Side-chain edits in a minibinder designed against a Prevotella DUF3127 protein

The target was a DUF3127 domain-containing protein from an unclassified Prevotella, with the sequence: MKNIFRVVNQSAVVNIQRQDGTQTQKCQLVMQEMGGKYENCFVATLLGNLAQMKLAQNDLVYAVLRFTARDYNGQTYMDCMVQDIVKLTEGSIF

Its site comprised several β-strands and the adjoining loops. The binder, an 84-residue miniprotein that faced this surface with its second and third helices, began as: SYLFRMKMRSFMRKARIRIRFYRRLNRENRREVLDILLDMIRGMAREMRENPASREDRRQYRRAKRQLNRLLEEYEEEEEEENQ

Modelled complex:
Amino acid sequence: MKNIFRVVNQSAVVNIQRQDGTQTQKCQLVMQEMGGKYENCFVATLLGNLAQMKLAQNDLVYAVLRFTARDYNGQTYMDCMVQDIVKLTEGSIF
Amino acid sequence: SYLFRMKMRSFMRKARIRIRFYRRLNRENRREVLDILLDMIRGMAREMRENPASREDRRQYRRAKRQLNRLLEEYEEEEEEENQ
Repeated sequence: MKNIFRVVNQSAVVNIQRQDGTQTQKCQLVMQEMGGKYENCFVATLLGNLAQMKLAQNDLVYAVLRFTARDYNGQTYMDCMVQDIVKLTEGSIF
Repeated sequence: SYLFRMKMRSFMRKARIRIRFYRRLNRENRREVLDILLDMIRGMAREMRENPASREDRRQYRRAKRQLNRLLEEYEEEEEEENQ
């Protein structure tokens, strides 16, 4: 899924351990599809170098989202990951 | 990088044609133009993240982004007018 979003907020960055024992960074990005306050709002995960982006409230972004479903203990969970993102708000290359 | 410059040339060709017809399109087709051009901007940004870009390449990229941001501003203003 690709769309234009307004950033609502970005969580603090945390370190996490990969399966191979190496570390990477993670944060969560809350953003709303462009078009106003009644548009869909998503919580998506930024990993690695993408987690280091500095995104402020009301920044415009163009993002590629991946949704996956997983089963755990008889319950199904959905994950939303940012595969790629570019900051559109002025003054940023990325 | 050579790949970035290829992407920039492709962007400029496709943007010139689409921007020329943009105001004649209905709202759905205007959004499609924005989505196409934004995806190309994303590809160029990714290329610059992976490979160093020259000062000229960065300047051209910023110009392309500014042009696209102007179309986005117009698109958002139209939405506000329709929702009044």

All structures and binding effects described here were computed, and none was measured. Each trial was built on, and compared with, the best design up to that point, termed the parent sequence.

The first trial made K65Y+E76Q in the third helix. Binder Lys65 had hydrogen-bonded to the backbone of target Lys87 and Ser92 and rested against Leu88, while binder Glu76 had formed a salt bridge with target Arg6 and touched Met34. The predicted outcome for binding was a large decline. The variant could not be placed reliably on the target. Losing polar anchors at two points along the helix was a plausible cause, although the edits could not be judged separately.

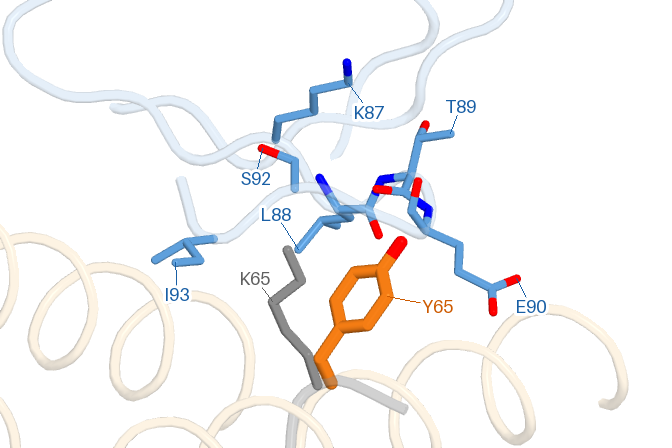
K65Y laid onto the parent pose near target Lys87, Leu88 and Ser92, with the old side chain gray, the new one orange and target residues blue. Here and below, any dashes link polar atoms that lie close in one sampled model; some don't hold up in repeat predictions, and the text doesn't count them.

The second trial introduced R42L in the second helix, where arginine had lain against target Tyr62 and Val64 and paired with Asp84, close to the like charge of Lys2. Predicted affinity was greatly improved, and the edit was carried forward. The leucine contacted target Tyr62, Asp84, Ile85 and Val86, and binder Asp39 gained a hydrogen bond to target Tyr62. Nonpolar packing and relief of charge repulsion probably outweighed the lost salt bridge.

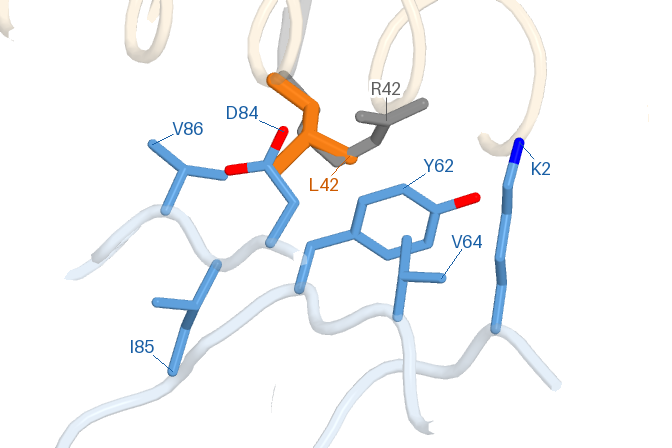
R42L with target Lys2, Tyr62, Val64, Asp84, Ile85 and Val86.

The third trial combined R49F+L72I. Binder Arg49 had formed a salt bridge with target Asp84, hydrogen-bonded to the Ile85 backbone and touched Leu50, while binder Leu72 had met target Leu60. In the model, binding deteriorated sharply. The isoleucine kept the Leu60 contact, but the phenylalanine lay against target Asn49 and Phe94, and binder Ala45 and Asn69 lost their contacts with target Val86 and Leu88, respectively. Removal of the arginine's polar bonds seemed the likelier cause, though it was not isolated.

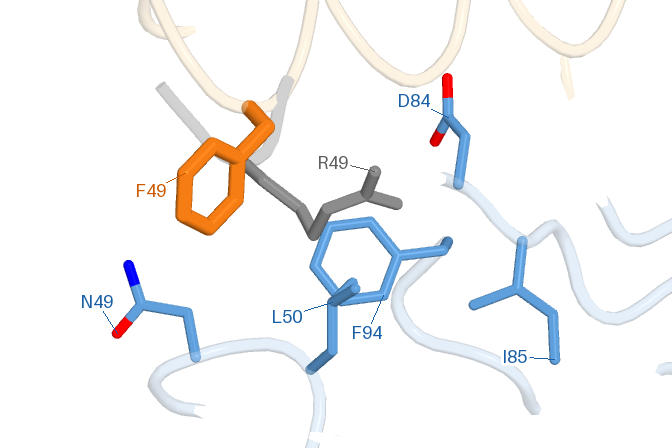
R49F with target Asn49, Leu50, Asp84, Ile85 and Phe94.

In the fourth trial, R31M replaced an arginine that had hydrogen-bonded to target Asn3. Taken on its own, the edit appeared to disfavor predicted binding strongly. The methionine found no lasting partner, binder Tyr75 and Glu76 lost contact with target Met34, and the glutamate's salt bridge to target Arg6 disappeared. The arginine may therefore have held this end of both helices in position.

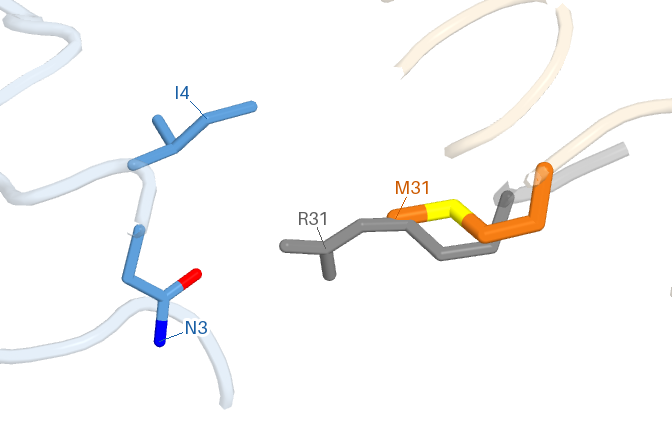
R31M with target Asn3 and Ile4.

The fifth trial, L38A, shortened a side chain that had sat against target Ile4, Tyr62 and Leu88. Interaction with the target was predicted to be favored, and the edit entered the parent sequence. Alanine retained those neighbors, while binder Arg31 reached target Met34 and binder Ile41 reached target Leu88. Hydrogen bonds from binder Arg49 and Asn69 to the target backbone were lost, but the smaller residue probably let the helix settle more snugly.

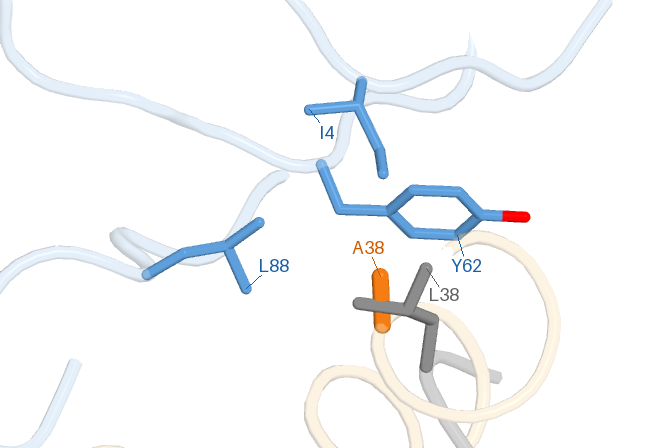
L38A with target Ile4, Tyr62 and Leu88.

The sixth trial made D35A+E79V. Binder Asp35 had only grazed target Asn3, Ile4 and Tyr62, whereas binder Glu79 had touched target Gly35 and hydrogen-bonded to the Gly36 backbone. The pair left the binder about as potent in prediction as the parent sequence and was not retained. The alanine remained marginal, the valine kept the Gly35 contact without the hydrogen bond, and binder Arg58 parted from target Ile93. These interactions apparently mattered little, unless opposing effects cancelled.

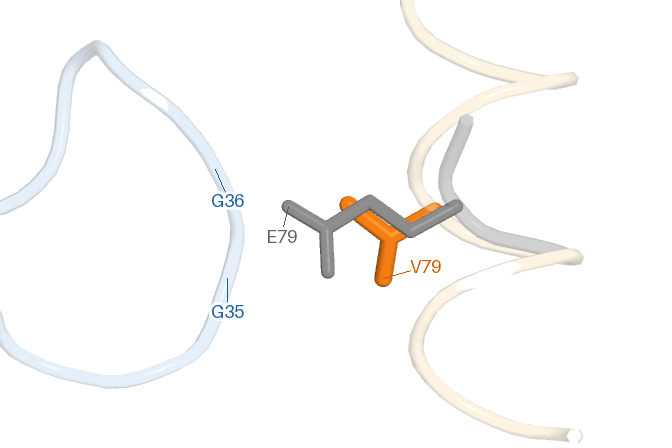
E79V with target Gly35 and Gly36.

The seventh trial introduced M40I+L72I. Binder Met40 had no persistent target contact, and binder Leu72 by then lay among target Met34, Leu60 and Leu88. The computed outcome was an improvement in binding, and both edits were kept. Binder Ile40 remained off the interface, while Ile72 exchanged target Leu88 for Ile4. Binder Leu34 met target Met34, binder Arg49 regained its bond to target Ile85, and binder Glu76 leaned against target Arg6, although binder Ala38 and Leu42 shed some contacts. A small repacking may have been responsible, but neither edit could be credited alone.

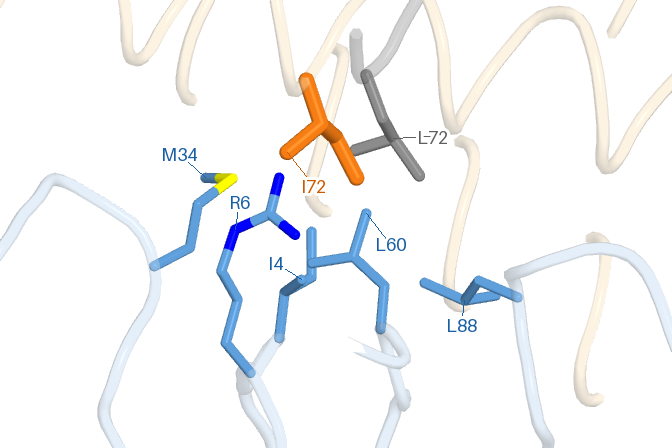
L72I with target Ile4, Arg6, Met34, Leu60 and Leu88.

The eighth trial tested L42E+E76Y. Binder Leu42 had covered target Tyr62 and Val86, and binder Glu76 had paired with target Arg6, touched Met34 and hydrogen-bonded to the Gly35 backbone. Modelled affinity was severely compromised, and no dependable bound arrangement emerged. The pair put a charge on a nonpolar patch and removed a salt bridge, either of which could have been costly.

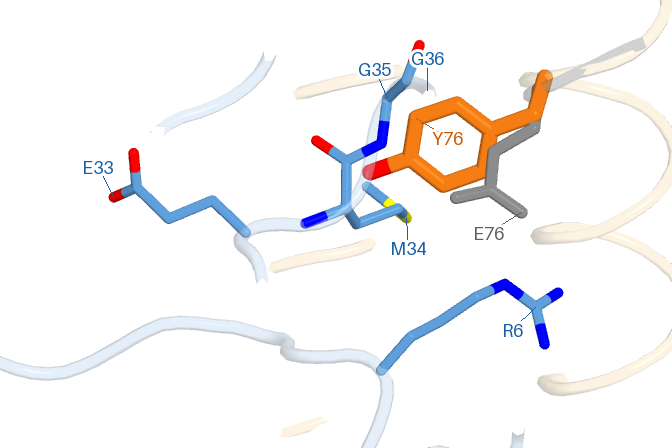
E76Y laid onto the parent pose near target Arg6, Met34 and Gly35.

In the ninth trial, K65M+I72E replaced the lysine that had bonded to the target Lys87 backbone beside Leu88, and the isoleucine that had nestled among target Ile4, Met34 and Leu60. Binding was predicted to deteriorate greatly. The variant's position on the target was uncertain, so only general chemistry suggested reasons: methionine could not donate the lysine's hydrogen bond, and glutamate would have had to shed water among nonpolar neighbors.

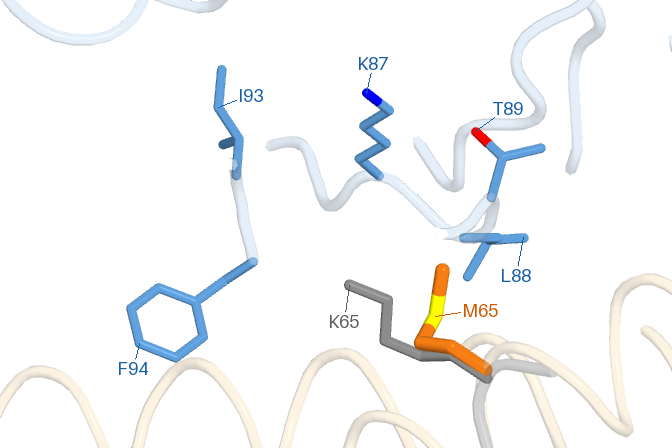
K65M laid onto the parent pose near target Lys87, Leu88 and Thr89.

The tenth trial made L34M+A38F. Binder Leu34 had touched target Met34, and binder Ala38 had faced target Ile4 and Tyr62. Taken together, the edits appeared to disfavor computed binding strongly. No trustworthy complex was obtained. Since alanine had outperformed leucine at binder position 38, crowding by the phenyl ring was a reasonable inference, although the methionine may also have contributed.

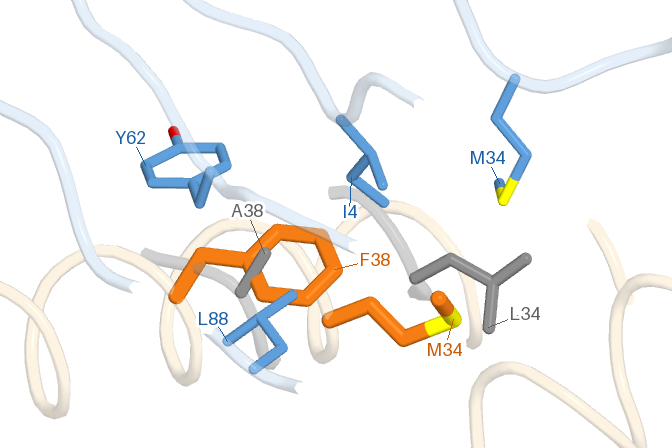
L34M+A38F with target Ile4, Met34, Tyr62 and Leu88.

The eleventh trial, D39E, lengthened an acidic side chain that had formed a salt bridge with target Lys2 and both touched and hydrogen-bonded to Tyr62. The interaction was expected to be essentially unaffected, and the parent sequence stood. Glutamate reproduced these contacts, and only the packing of binder Glu76 against target Arg6 was lost. The position evidently had room for either carboxylate.

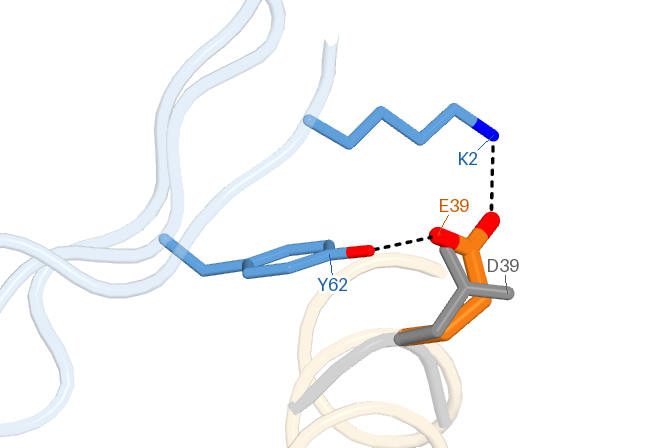
D39E with target Lys2 and Tyr62.

The twelfth trial combined R49F+R58D. Binder Arg49 had engaged target Asp84 and the Ile85 backbone, whereas binder Arg58 no longer had a stable target partner. The edits were predicted to render the binder less potent than the parent sequence. Neither new residue held a contact with the target. This second decline involving R49F again pointed to the arginine's polar bonds, though an effect of the charge reversal at binder position 58 could not be excluded.

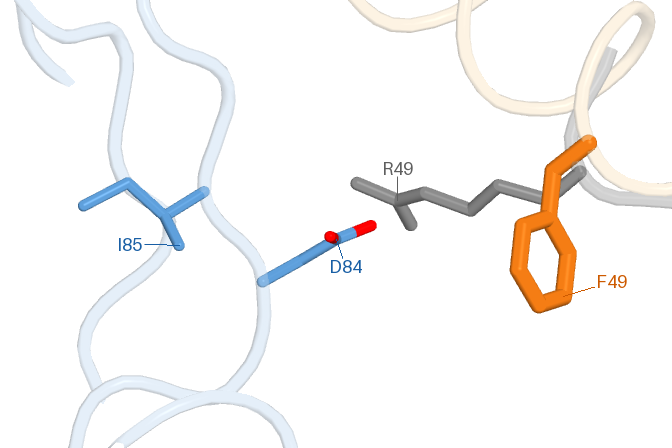
R49F with target Asp84 and Ile85.

The thirteenth trial introduced L34A+R46E. Binder Leu34 had rested on target Met34, and binder Arg46 had formed a salt bridge with target Asp84. The modelled outcome for binding was a decline. The alanine merely brushed target Ile4, the new glutamate placed a like charge beside target Asp84, and binder Glu76 lost touch with target Met34. Reduced packing and charge repulsion were both credible causes.

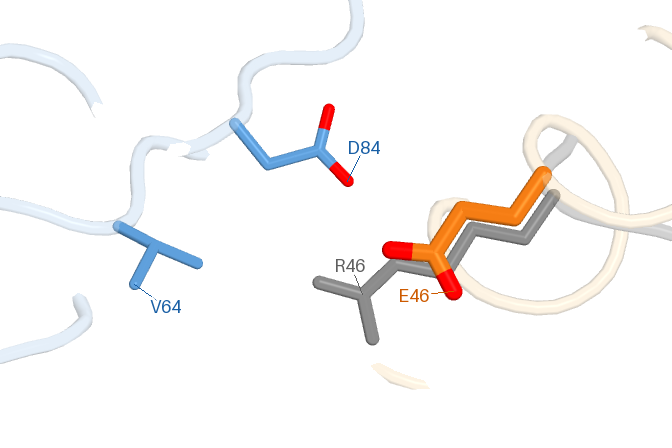
R46E with target Val64 and Asp84.

In the fourteenth trial, D39E+I72L altered the aspartate that had engaged target Lys2 and Tyr62 and the isoleucine that had met target Ile4, Met34 and Leu60. Predicted affinity was practically unaltered, and neither edit was adopted. The glutamate kept the salt bridge but not the hydrogen bond, the leucine traded target Ile4 for Leu88, and the surrounding contact shifts of the seventh trial were reversed. Because D39E alone had been neutral, leucine and isoleucine seemed nearly interchangeable here. M40I may thus have contributed to the earlier gain, although no direct contact explained how.

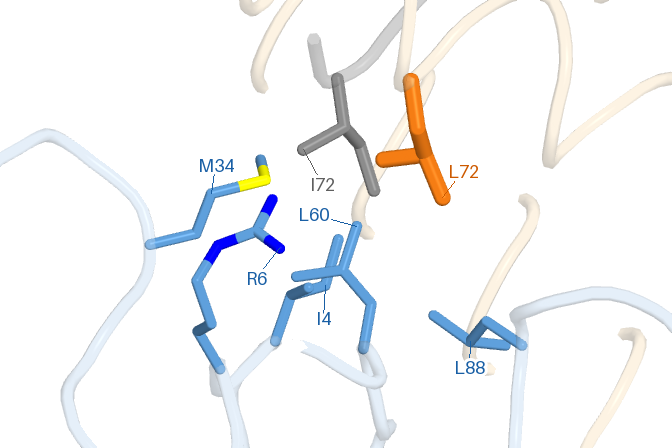
I72L with target Ile4, Arg6, Met34, Leu60 and Leu88.

The fifteenth trial made A38I+E73D. Binder Ala38 had abutted target Ile4 and Tyr62, while binder Glu73 had made only glancing contact with target Arg6. For this variant, computed binding deteriorated steeply, and its placement could not be established. Given the glutamate's marginal role, the bulky, β-branched isoleucine was the likelier cause, consistent with the results for leucine and phenylalanine at that position.

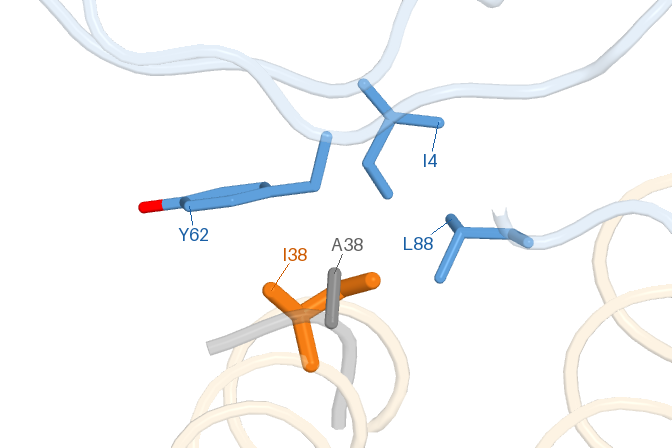
A38I with target Ile4, Tyr62 and Leu88.

The sixteenth trial tested R46L+I72K, replacing the arginine paired with target Asp84 and the isoleucine set among target Ile4, Met34 and Leu60. Together, the edits appeared to disfavor modelled binding heavily. The leucine touched Asp84 without pairing with its charge, and the lysine retained only Leu60. Among other shifts, binder Arg49 lost its own salt bridge to target Asp84 and binder Leu34 left target Met34. Added packing by binder Ala38 and Leu42 apparently could not offset an unpartnered acid and a charge in the hydrophobic patch.

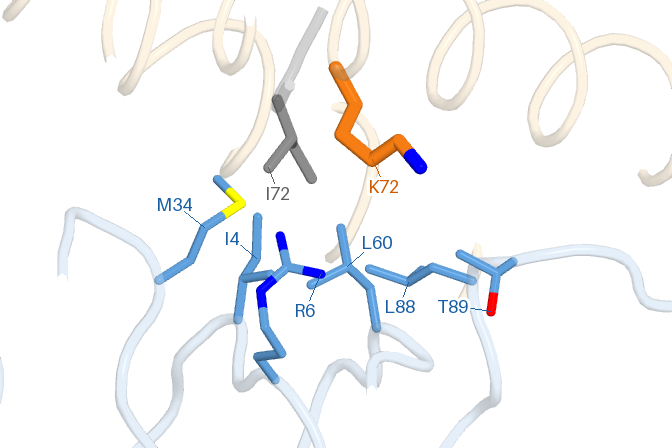
I72K with target Ile4, Arg6, Met34, Leu60 and Leu88.

The seventeenth trial, Q67I, changed a third-helix glutamine that had made no sustained contact with the target. The interaction was predicted to be about the same, and the edit was not kept. The isoleucine likewise stayed clear of the target, which probably explained its lack of effect.

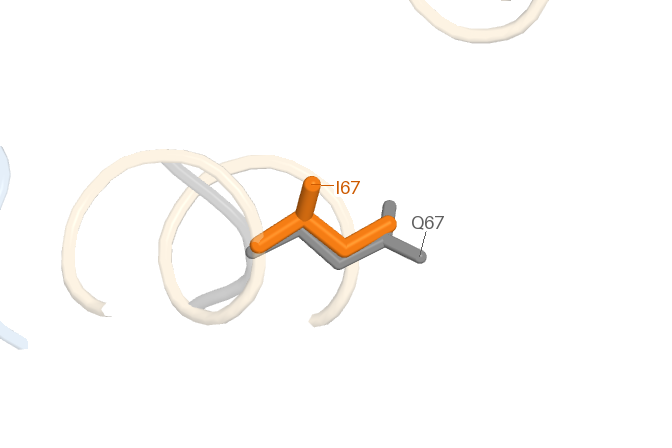
Q67I, with no target residue near enough to be drawn.

The best design overall came from the seventh trial and carried L38A+M40I+R42L+L72I. It was predicted to bind far better than the starting design, its interface was modelled with confidence, and its sequence was: SYLFRMKMRSFMRKARIRIRFYRRLNRENRREVLDILADIILGMAREMRENPASREDRRQYRRAKRQLNRLIEEYEEEEEEENQ

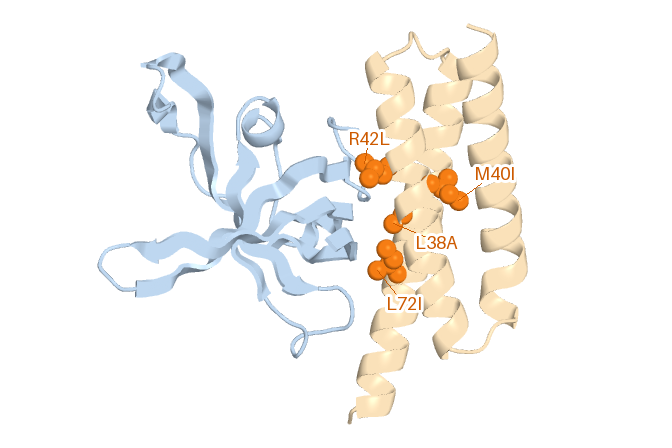
The whole final complex, with the target pale blue, the binder pale orange and the side chains that differ from the start as orange spheres.

Overall, the predictions favored a closely fitted nonpolar center. Binder position 38 did best with a small alanine against target Ile4 and Tyr62, binder position 42 with leucine over target Tyr62 and Val86, and binder position 72 with isoleucine or leucine beside target Met34 and Leu60. Around this center they favored complementary polar groups: binder Arg31 at target Asn3, either acid at binder position 39 opposite target Lys2, binder Arg46 and Arg49 at target Asp84, binder Lys65 at the target Lys87 backbone, and binder Glu76 at target Arg6. Support for binder positions 46, 49, 65, 72 and 76, and for keeping Leu34, came only from paired edits, while binder positions 35, 67 and 79 appeared tolerant. The predictions argued against bulk at binder position 38, charge at positions 42 and 72, an acid facing target Asp84, and hydrophobic replacements for the polar anchors.